# Fitting a minibinder to a Thermomonas nitroreductase family protein

The target is a nitroreductase family protein from Thermomonas sp.: MLTLADLDTRHSIPTRQLGEPGPSPTQLLRMLQTAVRVPDHGKRVPFRFLRIEGNARQALADAAAARLRQREPGVDTALEDKLRSRFTVPPVTVAIIARLGVDAKIPEVERFISASFTSLMLLLAAHAEGFGAQLLTGWISYDRPFLEDTLGLAADEQLIGTIAIGTPLIEVRDRVRPDAAELLSDWVPR

The starting design is a 64-residue minibinder: SDEFDKKADLYEKALEIRAEKGLDSSLDKYAEKAMKEVRKEGEKAPEDEKEEYADELDEVFDMI

Predicted starting complex, target first:
């Protein structure tokens, strides 16, 4: 039985602190099978996933760095190195892709919401399997040349973000969480 | 600490370059404001707490 205590232990591990082993192909598929159990209007399945592992990690890092230099001539090499390491240090990265093409019945925003739920579910699934994980976004999530020319996204697809998954190399302290009581109020009739 | 100040300078310079090249977005502008606030708090913080603020700078920059 899923417990609140189990959920409460999940927190992000920085990508630079995720090492081997990562999830095997079978483990990742199993985690993704859990991740797709999200509210979805009309069963449109408005999401898909790209797995980046092995030699593909370096290839993606190189393409991202090349795009960064193209976008931001004169960018400090420390920032280029930071971007490369995002993709090369973790053994596995999963791109979470929203499929947002025209739909006569289900609005784009609803499909975006459903796709976004899969990212949280994958973080939970990774935690349940004993892995650390981190969801990252950044300019790479919005840069159409990178998304289309490198990641192969269609013009009507959007990157929700990337989830790095691996074995935590260090122990990371949990963060202070907001007080739910301060966020809750009763709706009252006007 | 020296790491905190160097990181803050690094990220601020990156955003200056984006702005100069006309590449900054509304998200970049929100991140710039957030990083300035983190820097103000980190400068006041005891030395043994500055690394947490450096990590917070990383988190803000990772959004852009």
């Amino acid at each position: 039985m899923l417990t609140l205590a189990d959920l409460d232990t999940r927190h992000s591990i920085p990508t630079r602190q995720l090492g081997e082993p990562g999830p095997s192909p079978t483990q990742l598929l199993r985690m993704l099978q859990t991740a797709v159990r999200v509210p979805d209007h009309g069963k449109r399945v408005p999401f898909r996933f790209l797995r980046i592992e092995g030699n593909a990690r370096q290839a993606l890092a190189d393409a991202a760095a090349a795009r960064l230099r193209q976008r931001e001539p004169g960018v400090d090499t420390a920032l280029e190195d930071k971007l490369r390491s995002r993709f090369t240090v973790p053994p596995v990265t999963v791109a979470i892709i929203a499929r947002l093409g025209v739909d006569a019945k289900i609005p784009e925003v609803e499909r975006f919401i459903s796709a976004s739920f899969t990212s949280l579910m994958l973080l939970l699934a990774a935690h349940a399997e004993g892995f650390g994980a981190q969801l990252l976004t950044g300019w790479i999530s919005y840069d159409r040349p990178f998304l289309e020319d490198t990641l192969g996204l269609a013009a009507d697809e959007q990157l929700i973000g990337t989830i790095a998954i691996g074995t935590p190399l260090i122990e990371v302290r949990d963060r202070v969480r907001p007080d739910a009581a301060e966020l809750l109020s009763d709706w009252v009739p006007r | 600490s020296d790491e905190f100040d160097k990181k803050a300078d690094l990220y601020e310079k990156a955003l200056e370059i984006r702005a100069e090249k006309g590449l900054d977005s509304s998200l970049d502008k929100y991140a710039e404001k957030a990083m300035k606030e983190v820097r103000k708090e980190g400068e006041k913080a005891p030395e043994d707490e500055k690394e947490e603020y450096a990590d917070e700078l990383d988190e803000v920059f990772d959004m852009i």

Binder helix 1 lies against the target's R71 to K82 stretch, with binder L10 and Y11 meeting target L79. Binder helix 3 adds F61 to that patch, while its E59 and D62 form salt bridges with target R175 and K82, respectively. The binder's last residue, I64, makes a backbone hydrogen bond with target W139.

All structures and binding effects here are computed, not measured. Each mutant is made from, and compared with, the running best binder, initially the starting design.

## Helix 1 and the C-terminal end

R18W is expected to leave the complex about as stable as before. Binder R18 forms a salt bridge with target E72 but sits near the like charge of target R71. Tryptophan instead rests against R71 and hydrogen-bonds to E72, and binder D58 gains a salt bridge to target R16. Gains and losses may cancel, and the mutation is not kept.

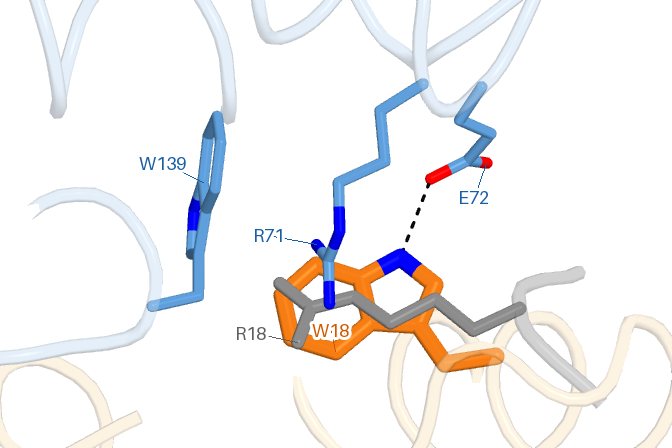
R18W is shown near target R71, E72 and W139, with the old side chain gray, the new one orange and target residues blue. Dashes in these pictures mark polar contacts in a single prediction; the text follows the consensus of the predictions, so the two can differ.

In mutant L10V, predicted binding is diminished. Binder L10 touches target D76, A78 and L79, whereas the valine mutant cannot be placed reliably. A shorter side chain that branches at the β-carbon may fit this patch poorly, and leucine stays.

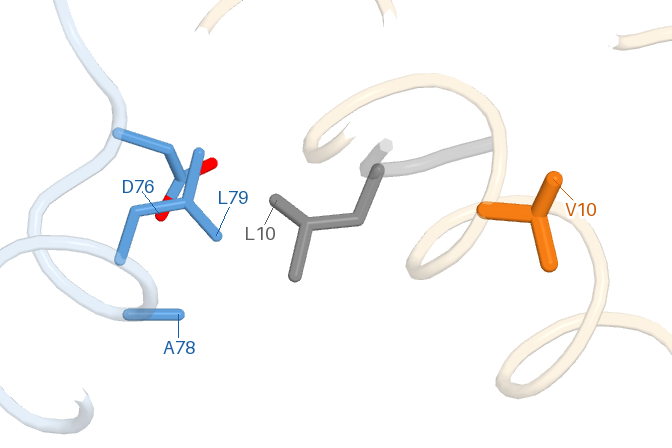
L10V is overlaid on the earlier pose beside target D76, A78 and L79.

Consider M63N, which is predicted to improve binding greatly. Binder M63 only grazes target T137, G138 and W139. Asparagine hydrogen-bonds to both the backbone and the side chain of T137, so its compact amide seems to suit polar groups that methionine leaves unpaired. Elsewhere, binder E49 gains a salt bridge to target R173, binder E51 a hydrogen bond to target Q17, and binder D55 contact with target P14. This mutant becomes the running best.

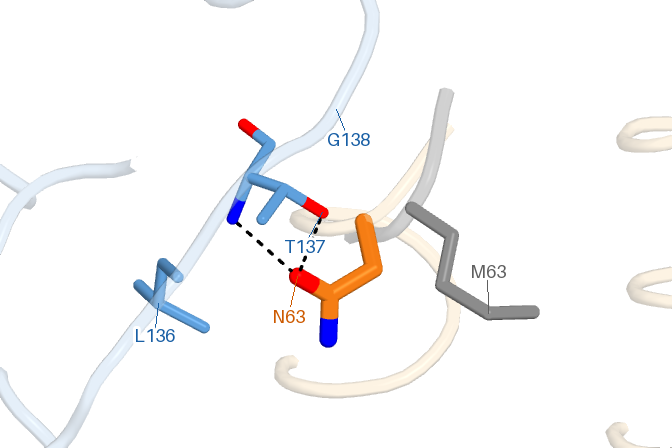
M63N is shown with target L136, T137 and G138.

## Around target L79 and K82

After D58E/D62F, the binder is predicted to bind far more loosely. Binder D58 lies against target K82 and hydrogen-bonds to it through the backbone. Binder D62 forms salt bridges with target R16 and K82, makes a backbone hydrogen bond to R86 and touches L136. The mutant has no dependable pose and is dropped. Removing a carboxylate from such basic surroundings is a plausible cause, but the two mutations cannot be separated here.

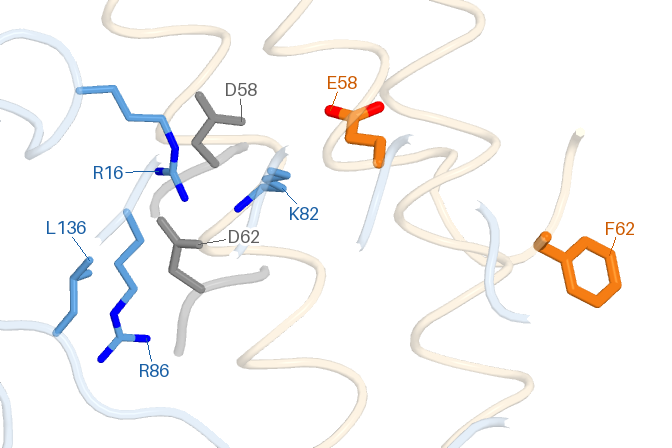
D58E/D62F is overlaid on the earlier pose with target R16, K82, R86 and L136.

A14Y is expected to leave binding essentially unchanged. Binder A14 hardly reaches target L79, while tyrosine contacts target E72, V75 and L79 and hydrogen-bonds to E72. However, target K82 loses its hydrogen bond with binder D58 and its salt bridge with binder D62, which may offset the gain. The running best keeps alanine.

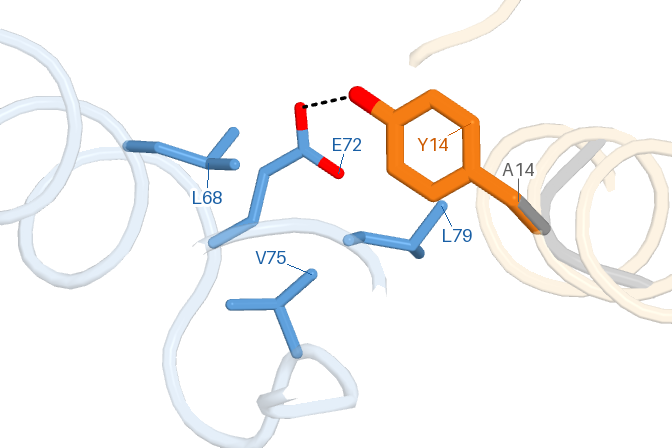
A14Y is shown among target L68, E72, V75 and L79.

Mutant L10I has weaker predicted binding and is set aside. Isoleucine retains leucine's contacts with target D76 and L79 but misses A78. Among other shifts, binder E49 and E51 lose their bonds to target R173 and Q17, and binder R18 comes near the like charge of target R71. Isoleucine and valine are both β-branched and less helix-friendly than leucine, so shape probably matters here beyond hydrophobicity.

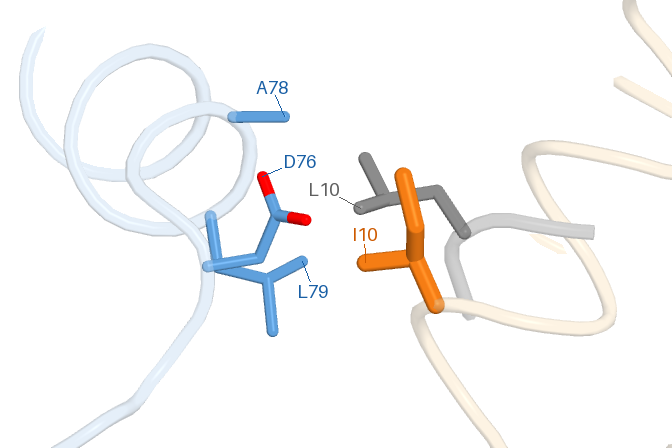
L10I is shown beside target D76, A78 and L79.

## The acidic residues of helix 3

Consider D62T, which is predicted to worsen binding sharply. Threonine is neutral and cannot reproduce the salt bridges from binder D62 to target R16 and K82, and no reliable binding position emerges. Both mutants lacking this aspartate fare badly, suggesting that its charge matters. D62 stays.

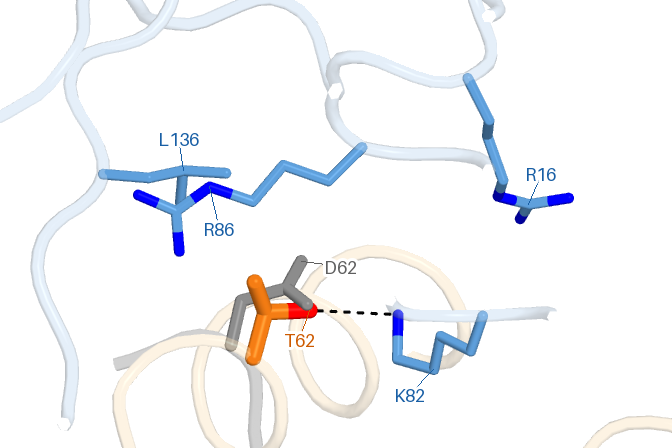
D62T is shown with target R16, K82, R86 and L136.

After E59K, the binder is expected to hold the target much more weakly. Binder E59 forms a salt bridge with target R175, and lysine would turn that attraction into repulsion. This is an inference, since the mutant's placement is too uncertain to read contacts from. Glutamate is retained.

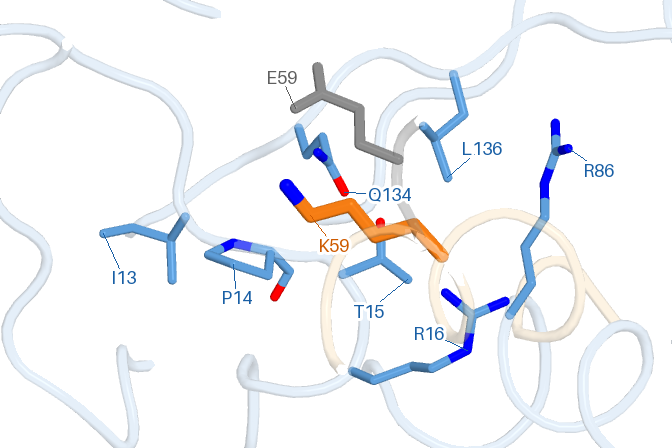
E59K is overlaid on the earlier pose, with target residues including P14, R16, R86 and L136.

D58V is expected to weaken the complex severely, and it is not kept. Binder D58 touches target K82 and makes a backbone hydrogen bond to it, while the mutant settles into no trustworthy pose. Valine has the same backbone groups, so that bond alone does not explain the result. Lost negative charge near the lysine, or β-branching within the helix, may contribute.

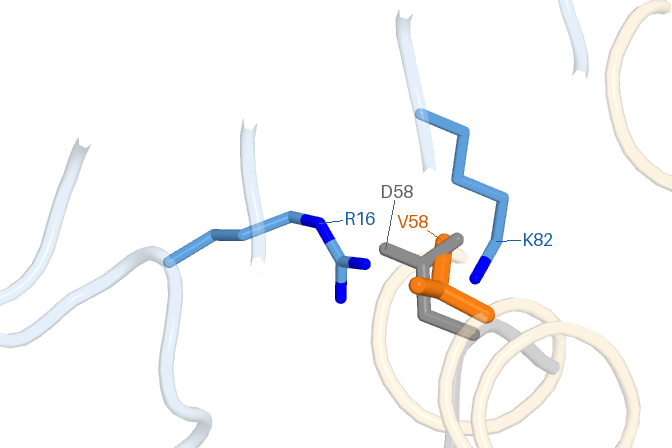
D58V is overlaid on the earlier pose near target R16 and K82.

## The target's loops and the L79 helix

In mutant I17F, predicted binding is enhanced. Binder I17 has no lasting contact with the target, but phenylalanine lies against target G74 and V75. Glycine leaves the loop's backbone exposed, which plausibly suits a flat ring. Binder A14 and L23 also gain contact with target L79 and E72, respectively, while binder L10 leaves target D76 and binder K21 loses its hydrogen bond to the backbone of target P73. The running best now carries I17F/M63N.

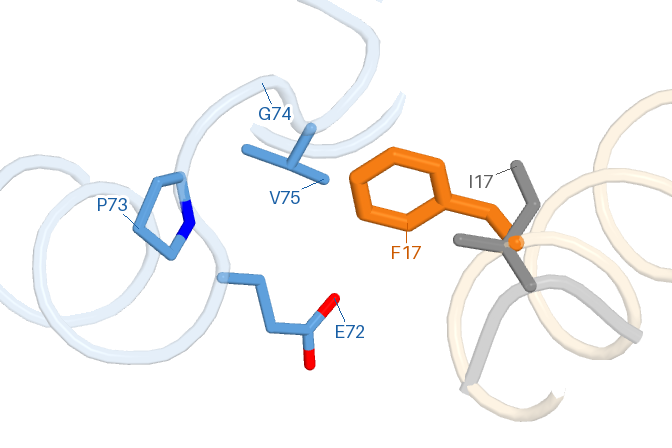
I17F is shown beside target E72, P73, G74 and V75.

Consider E52F, which tends to leave predicted binding alone. Binder E52 engages target R173 through packing, a salt bridge and a hydrogen bond to its backbone, whereas phenylalanine only brushes it. A new salt bridge from binder E56 to target R175 may compensate. The mutation is not carried forward.

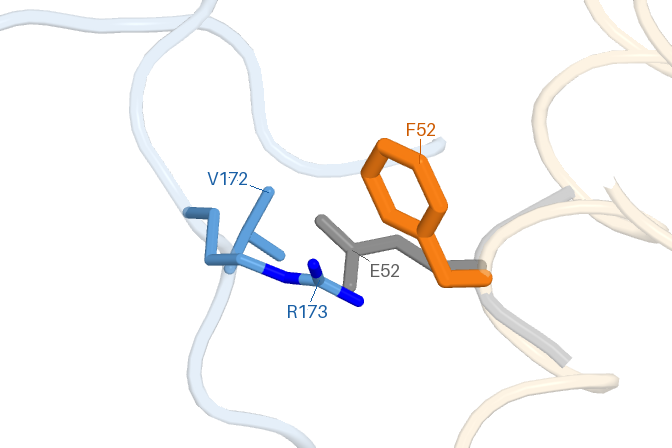
E52F is shown with target V172 and R173.

After F17E, the binder is predicted to bind more loosely. Glutamate gives up the ring's contacts with target G74 and V75 and finds no steady partner, probably because this patch offers little to a negative charge. Binder K21 regains its hydrogen bond to target P73, apparently without making up the loss. F17 stays.

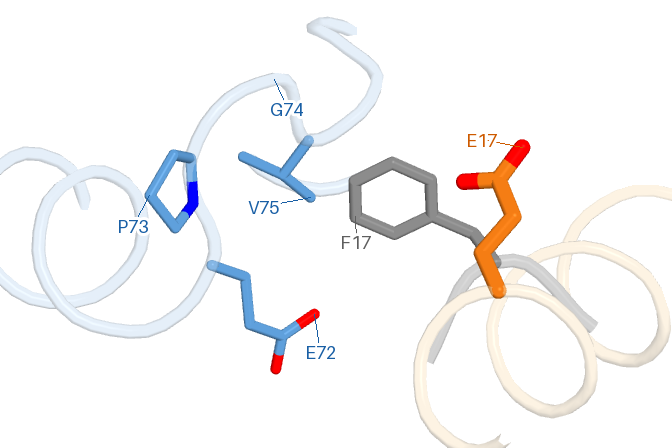
F17E is shown near target E72, P73, G74 and V75.

A14G/F61Y is expected to strengthen the complex. Binder A14 rests on target L79, which glycine scarcely touches. At binder position 61, tyrosine keeps phenylalanine's contact with target L79 and adds one with K82. A ring with a polar tip may suit this meeting of leucine and lysine, but neither mutation is tested alone, so the credit belongs to the pair. Both join the running best.

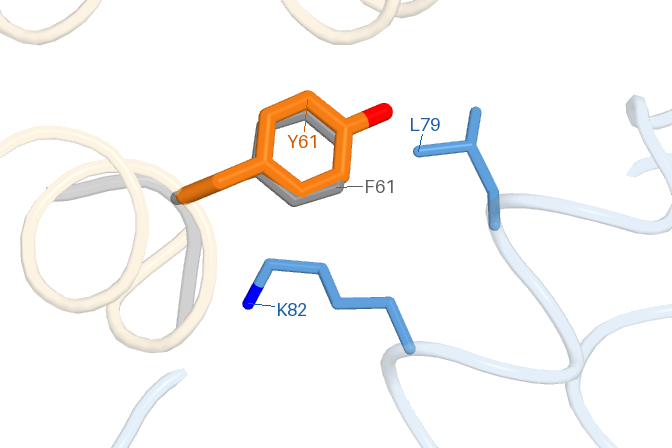
F61Y is shown with target L79 and K82.

Mutant F17S shows diminished binding in the prediction and is discarded. Binder F17 now contacts target E72 as well as G74 and V75, while serine keeps no steady contact, presumably being too short. Again, the hydrogen bond from binder K21 to target P73 returns without rescuing the mutant.

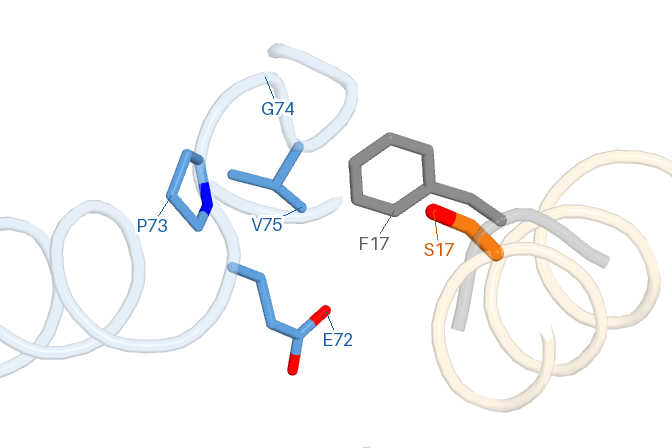
F17S is shown beside target E72, P73, G74 and V75.

Consider F17M, which is predicted to worsen binding. Methionine only skims target P73, G74 and V75, where phenylalanine sits against E72, G74 and V75. A flexible hydrophobic chain seems a poor substitute for a broad, rigid ring, and phenylalanine is retained.

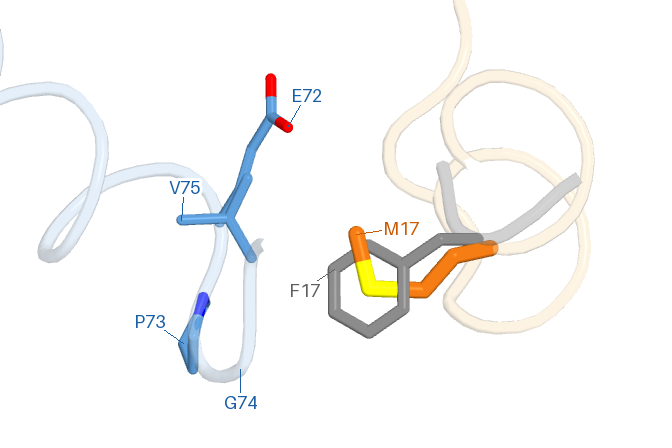
F17M is shown with target E72, P73, G74 and V75.

## The whole interface

The best design overall is A14G/I17F/F61Y/M63N. It is predicted to bind far better than the starting design, and its interface is modelled with confidence.

Its sequence is: SDEFDKKADLYEKGLEFRAEKGLDSSLDKYAEKAMKEVRKEGEKAPEDEKEEYADELDEVYDNI

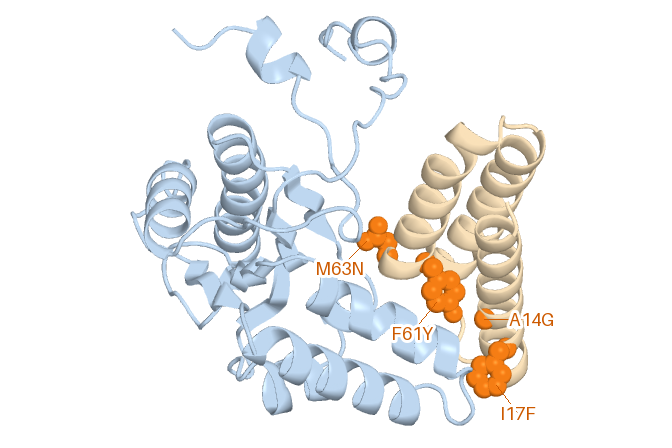
The final complex is shown with the target pale blue, the binder pale orange and the side chains changed from the start as orange spheres.

On binder helix 1, the predictions favor leucine at position 10 against target A78 and L79, and phenylalanine at 17 against the target's E72 to V75 loop. Binder Y11 also contacts target L79 and K82, though it is never varied. Glycine at binder position 14 and tyrosine at 61 are favored together, with their separate contributions unknown.

On binder helix 3, the predictions favor asparagine at 63 to hydrogen-bond with target T137, aspartate at 58 beside target K82, and aspartate at 62 to pair with target R16 and K82. They also favor glutamate over lysine at binder position 59, although its salt bridge is not among the final contacts.

They argue against β-branched residues at binder position 10, against small, acidic or flexible replacements for the ring at 17, and most strongly against giving up the acids at 58, 59 and 62. The aromatics tried at binder positions 14, 18 and 52 bring no predicted gain.